# Fitting a nanobody to serine acetyltransferase

A surface that mixes hydrophobic side chains, exposed backbone and charges of both signs poses a double problem: a binder must cover the greasy groups while compensating the polar ones for the water they lose. The site considered here, on serine acetyltransferase from Pseudomonadota, was such a surface. All structures and binding effects described below were computed, and none was measured.

Target sequence: MAPVLLYRFGSITSNFKIYPLGSLFSLLNRLLFGIEISRFCKIGPGLCIPHPMGVIIGANSIGSNCIIFQGVTIGSKEIDFPVIRKLRPTIGNNVVIGAGAKILGGIYIADDTTIGANAVVTRDILEGGFTYVGIPATRLENND

Starting nanobody: EVQLVESGGGLVQAGGSLRLSCVASGIDIEDEALAWYRQPPGNERDWVATIYRESTAYADSVKGRFTVSRDNAKNTLYLQMNSLEPEDTATYYCWDGIANIWGQGTLVTVSS

The two are predicted to dock like this:
Amino acid sequence: MAPVLLYRFGSITSNFKIYPLGSLFSLLNRLLFGIEISRFCKIGPGLCIPHPMGVIIGANSIGSNCIIFQGVTIGSKEIDFPVIRKLRPTIGNNVVIGAGAKILGGIYIADDTTIGANAVVTRDILEGGFTYVGIPATRLENND
Amino acid sequence: EVQLVESGGGLVQAGGSLRLSCVASGIDIEDEALAWYRQPPGNERDWVATIYRESTAYADSVKGRFTVSRDNAKNTLYLQMNSLEPEDTATYYCWDGIANIWGQGTLVTVSS
Repeated sequence: MAPVLLYRFGSITSNFKIYPLGSLFSLLNRLLFGIEISRFCKIGPGLCIPHPMGVIIGANSIGSNCIIFQGVTIGSKEIDFPVIRKLRPTIGNNVVIGAGAKILGGIYIADDTTIGANAVVTRDILEGGFTYVGIPATRLENND
Repeated sequence: EVQLVESGGGLVQAGGSLRLSCVASGIDIEDEALAWYRQPPGNERDWVATIYRESTAYADSVKGRFTVSRDNAKNTLYLQMNSLEPEDTATYYCWDGIANIWGQGTLVTVSS
């Protein structure tokens, strides 16, 4: 995915402390795809962003094989310029984040979690394998 | 090199208690998401408990009996297991969910 590629170039420039080039890659992502990805976020392999419009990724890290739909915001609840890592989310592996969802604060999202469209997640999700929906997000229980 | 090493397993009678330890090296556990899993003989690995900063969560089968905790100064994760039952027999593993590192496991056997 081209936005992820631009992010990875931006991440490389940050690793080598060539920050003006990293900012250029972030600007290109915004202009070309309508997406913002923090160049300091560590993103594992296999990230899929089917519709990048309006996606903002300000997490500390995102694990492997995640799917992030359009209009998703991942970031701190508070202004953290410069970046304050303990105020930003950490996302596990195989997480699916539905369109328009907001994942906010210094929270952890466990592997294999599904976040429903437009859900607002502000609390840790420590047990994976479940779907969370609503505002505020709560675990969707199976019905018989 | 990041390593997690479990200890404290053993044989205990039903109703008894054990405390498992998981010592981390090569990583500071303070901001890690740390979990305990267990694998009963011949079965799949099941989630037991997770701790992240001040938040904890437990599998329904262990709520009220098990307590996960950590000591950041000793870089150690703990699992206090009380009121043990024969179905708690398993190899217990610690896991760092952010670093994706597993320990080698420690065997707990609960006899009736």

Numbering runs sequentially along each chain rather than by an antibody scheme. In the starting model, the nanobody's CDR2 lay against target G106, I107, Y108, D124 and L126, while CDR1 and CDR3 also reached Y108. Each round tested a mutation against the parent, the best design up to that point.

## Round 1: T50V

Binder T50, in CDR2, rested against target L126 and hydrogen-bonded to its backbone. With valine there, predicted binding was sharply reduced. No reliable pose emerged, and since valine is similar in size, threonine's hydroxyl probably mattered.

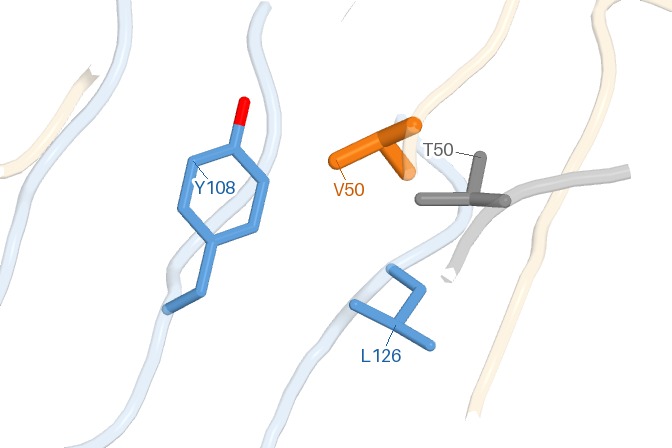
T50V near target Y108 and L126, with the old side chain in gray, the new in orange and target residues in blue. Dashes in these pictures mark polar contacts in a single prediction; only those that persist from model to model count as bonds in the text.

## Round 2: R53D

Aspartate replaced binder R53, which touched target K86 and hydrogen-bonded to the backbones of K86 and G106. The result was a far poorer predicted binder that could not be placed with confidence. Aspartate's short side chain cannot donate those bonds, a likely cause.

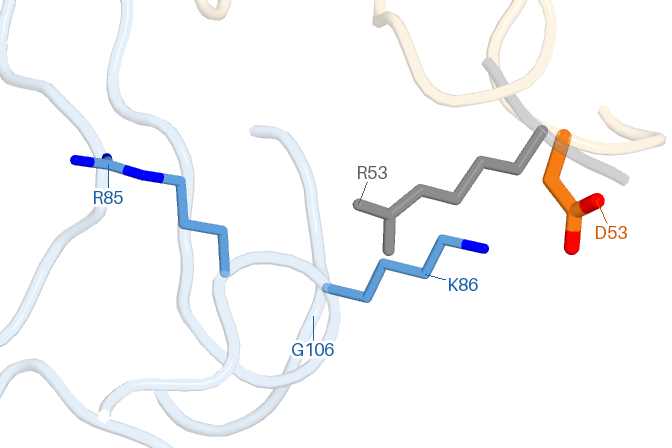
R53D beside target R85, K86 and G106.

## Round 3: G97R

Binder G97, in CDR3, only grazed target Y108. On its mutation to arginine, the modelled interface deteriorated severely, leaving no dependable pose. The loop may have needed glycine's small size or backbone freedom.

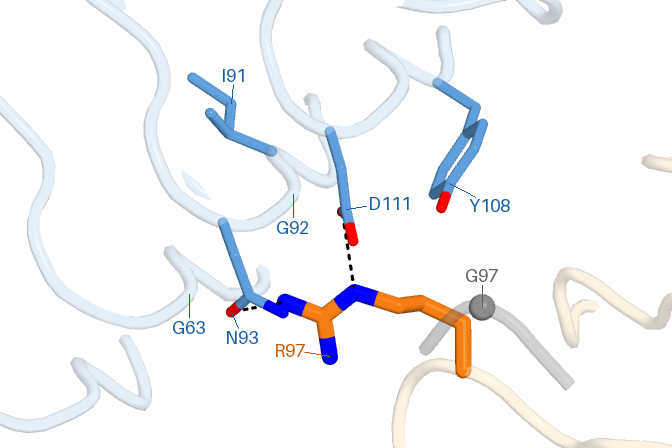
G97R with target residues including I91, Y108 and D111.

## Round 4: Y52P

Proline was substituted for binder Y52, which lay against target I107 and Y108. Predicted binding was greatly reduced, and the complex became uncertain. Proline restricts the backbone and has little reach, so it may have both distorted CDR2 and left a gap.

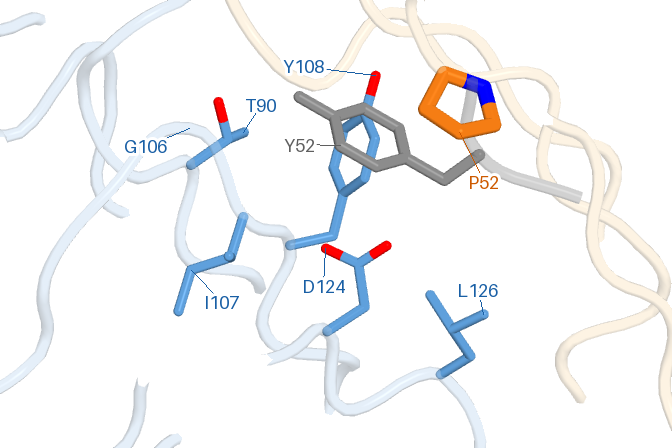
Y52P among target G106, I107, Y108 and D124.

## Round 5: Y52K

The same tyrosine, against target I107 and Y108, was next changed to lysine. Predicted binding was improved, and this design became the parent. Binder K52 still touched target Y108, hydrogen-bonded to the G106 backbone and formed a salt bridge with D124. These polar bonds apparently outweighed the loss of binder T50's hydrogen bond and of binder R53's contacts with target K86.

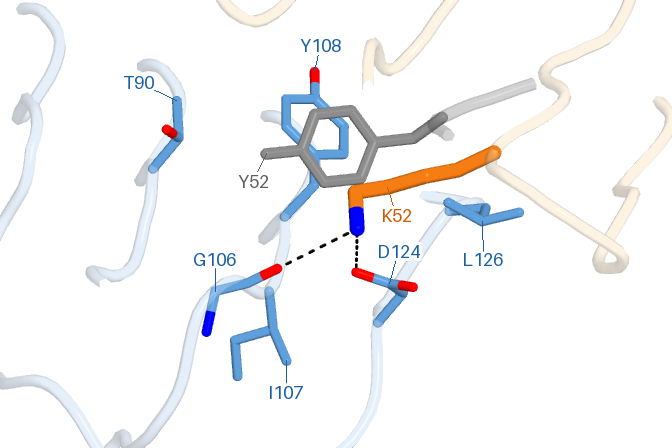
Y52K among target G106, I107, Y108 and D124.

## Round 6: G97F

Binder G97, now brushing target T90 and Y108, was mutated to phenylalanine. This made a much poorer predicted binder, without a credible pose. There was probably no room for the ring.

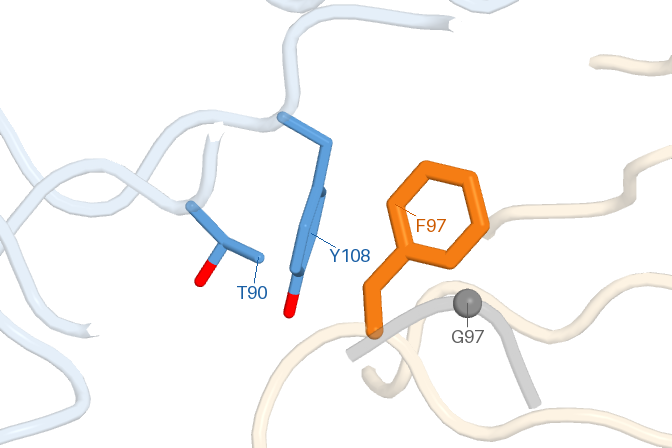
G97F beside target T90 and Y108.

## Round 7: G97Y

Tyrosine was then tried in place of the same glycine, next to target T90 and Y108. The modelled interface deteriorated badly. Placement was again uncertain, suggesting that a hydroxyl could not offset the bulk or lost flexibility.

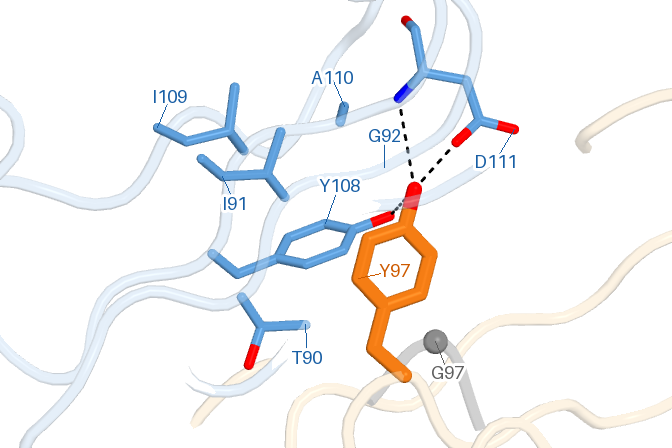
G97Y with target residues including T90, Y108 and D111.

## Round 8: I98M

Binder I98, a CDR3 residue touching target T90, became methionine. Predicted binding was essentially unchanged, and the parent was kept. The methionine's backbone hydrogen-bonded to target N60, and binder K63 paired with target E127, gains that perhaps only balanced the lost packing.

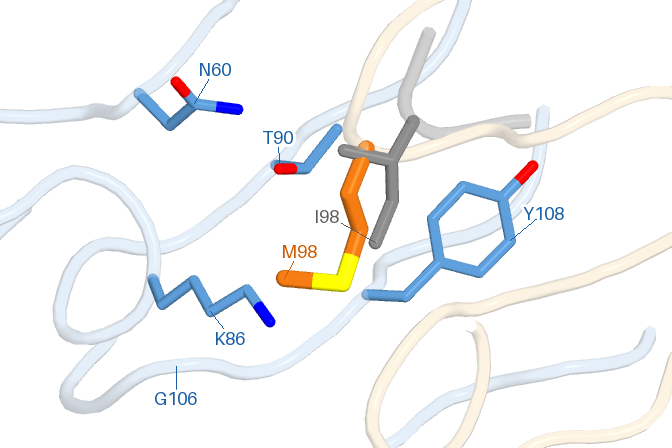
I98M near target N60, K86, T90 and Y108.

## Round 9: T50A

Binder T50, still against target L126, was shortened to alanine. Predicted binding was heavily reduced, with no trustworthy pose. Because this parent already lacked the hydrogen bond to L126, threonine probably also contributed packing or local structure.

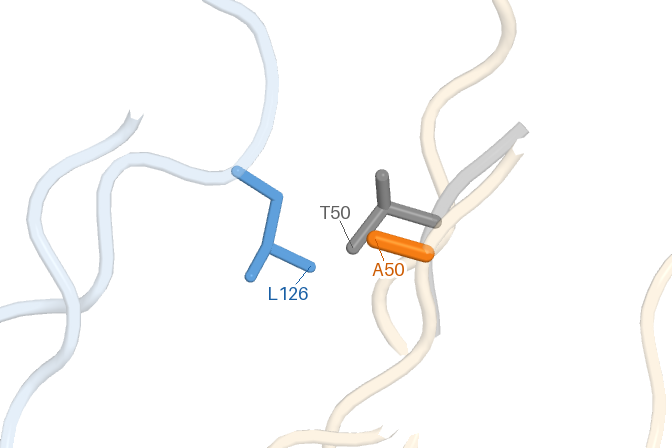
T50A beside target L126.

## Round 10: L34M

Methionine replaced binder L34, a CDR1 residue with no persistent target contact. The modelled interface improved, and the mutation was carried forward. M34 made no lasting contact either, but binder E32 now touched target K86, binder Y37 hydrogen-bonded to target D111, and binder T50 reached target Y108. Binder K52 and I98 lost their packing against target Y108 and T90, respectively. A change inside the nanobody may have shifted its binding face.

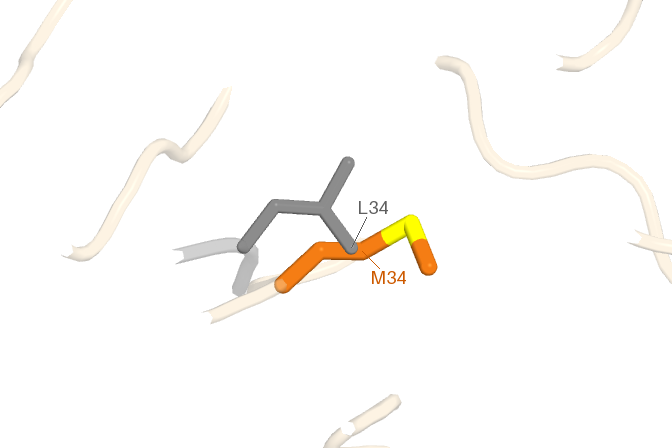
L34M, with no target residue near enough to draw.

## Round 11: N100G

Binder N100, in marginal contact with target S61, was changed to glycine. Predicted binding stayed about level, so the parent remained. The glycine had no steady partner, and binder Y37 lost its bond to target D111, suggesting that neither contact was decisive.

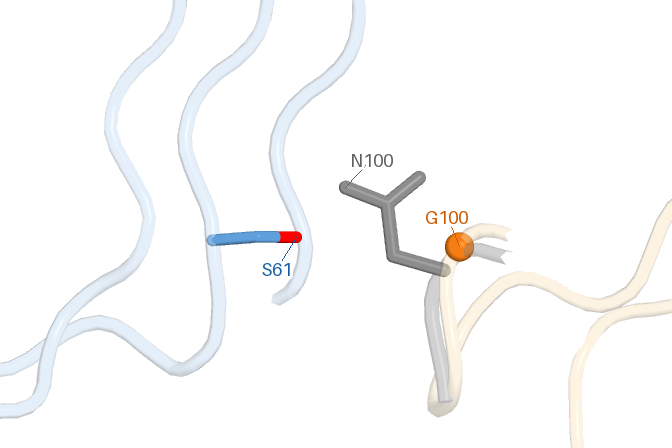
N100G beside target S61.

## Round 12: A57I

Binder A57, in CDR2, sat against target L126 and E127. Isoleucine in its place gave a far poorer predicted binder. No convincing complex formed, probably because the branched side chain crowded a close fit.

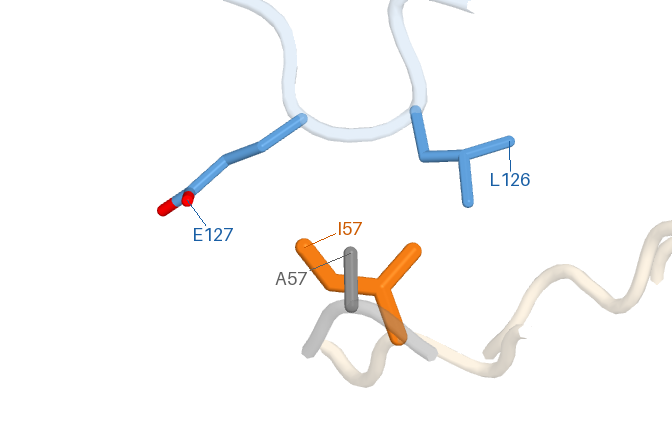
A57I beside target L126 and E127.

## Round 13: E32G

Binder E32, in CDR1, formed a salt bridge with target K86 and was mutated to glycine. The variant was a better predicted binder and became the parent. G32 held no steady contact, but neighbouring D31 took over the bridge, and the backbone of binder G97 gained a hydrogen bond to target T90. Added flexibility may have let the loops settle more favorably.

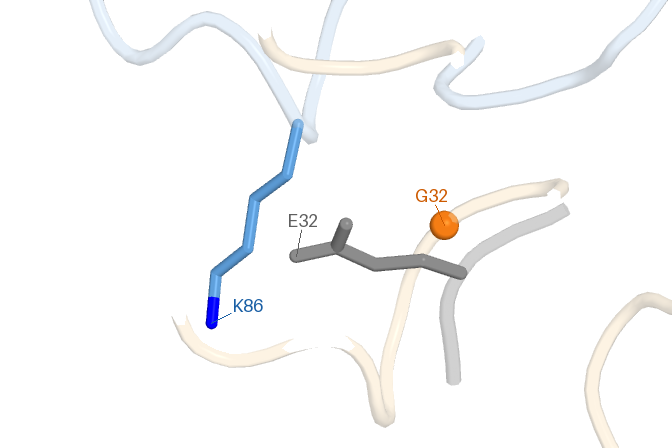
E32G beside target K86.

## Round 14: K52Y

Binder K52, bonded to target D124 and the G106 backbone, was returned to tyrosine. Predicted binding was markedly reduced. Tyrosine kept a hydrogen bond to G106 and touched target I107, Y108 and D124, but could form no salt bridge. Although other contacts appeared, binder G97 lost its bonds to target N60 and T90, and binder A57 left target E127. Charge pairing thus seemed worth more here than broader packing.

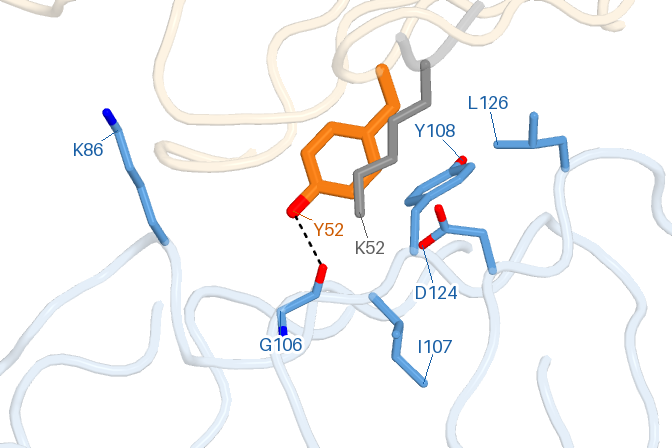
K52Y among target G106, I107, Y108 and D124.

## Round 15: T50L

Leucine replaced binder T50, which now contacted target Y108 and L126. The modelled interface deteriorated, and threonine was retained. Leucine reached both partners, and binder K52 and I98 gained packing, but binder W47 lost contact with target E127. The larger side chain may have nudged the framework away.

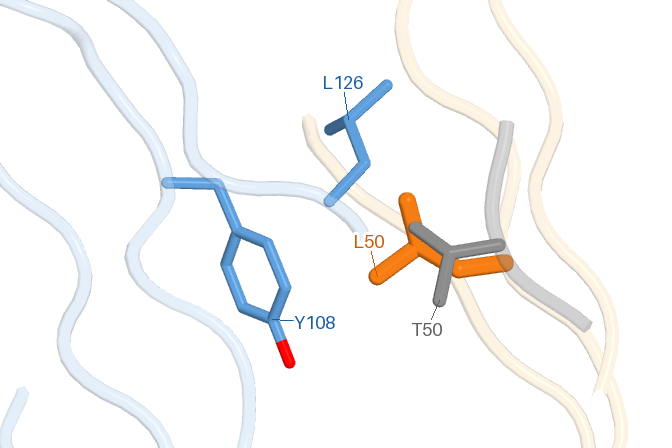
T50L beside target Y108 and L126.

## Round 16: A99G

Binder A99, whose backbone hydrogen-bonded to target K42, became glycine. Predicted binding was much the same, and the mutation was not adopted. The bond persisted, so the methyl group appeared dispensable.

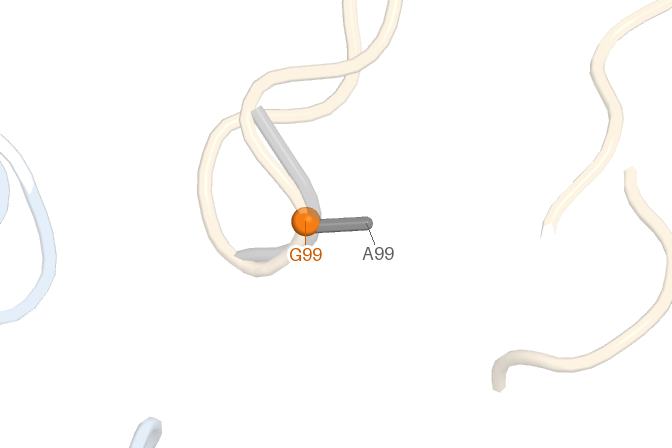
A99G, with no target residue close enough to show.

## Round 17: T50N

Binder T50, against target Y108 and L126, was exchanged for asparagine. The outcome was a much poorer predicted binder with no reliable placement. Polarity alone apparently could not substitute for threonine's compact, branched shape.

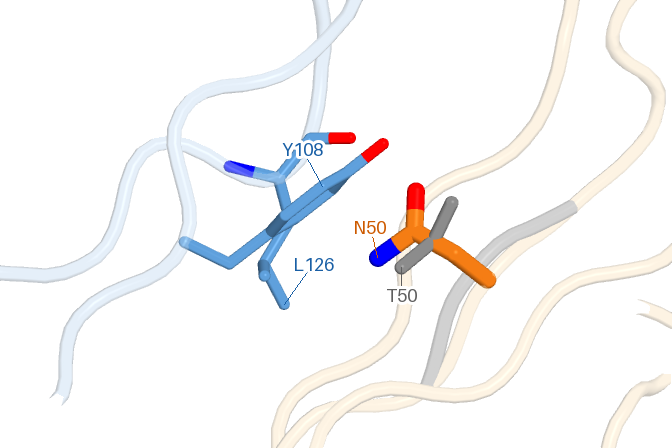
T50N laid onto the parent's pose, beside target Y108 and L126.

## The resulting design

The best design carried Y52K, L34M and E32G. It was a far better predicted binder than the starting nanobody, and its interface was modelled with confidence.

Its sequence: EVQLVESGGGLVQAGGSLRLSCVASGIDIEDGAMAWYRQPPGNERDWVATIKRESTAYADSVKGRFTVSRDNAKNTLYLQMNSLEPEDTATYYCWDGIANIWGQGTLVTVSS

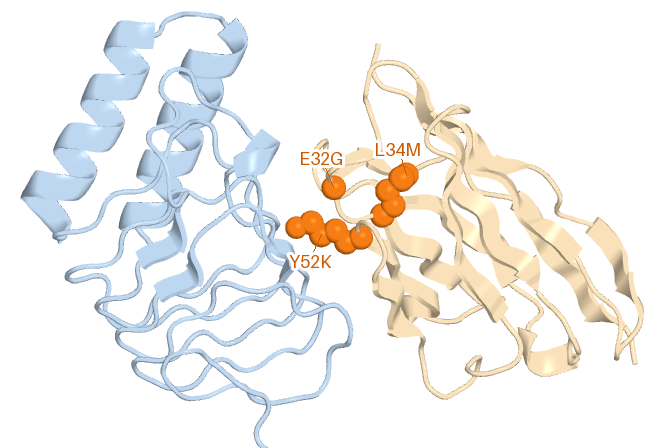
The whole complex, with the target pale blue, the binder pale orange and the Y52K, L34M and E32G sites as orange spheres.

## What the predictions favored

The predictions favored a close fit over target Y108 and L126, supplied by binder A33, T50, A57 and W95. Threonine suited binder position 50 better than smaller, larger, nonpolar or amide replacements, and position 57 appeared to need a small side chain.

Polar contacts surrounded this patch. The best supported was lysine at binder position 52, reaching target D124 and the G106 backbone. Binder D31 and K63 paired with target K86 and E127, respectively, and the CDR3 backbone bonded to target K42, N60 and T90. Binder G32 and M34 seemed to help indirectly, while the mutations tried at positions 98 to 100 mattered little.

The changes to avoid in the binder, by these predictions, were proline at 52, bulk at 57, large side chains in place of G97, and aspartate at 53, although the last was tested only in the starting design.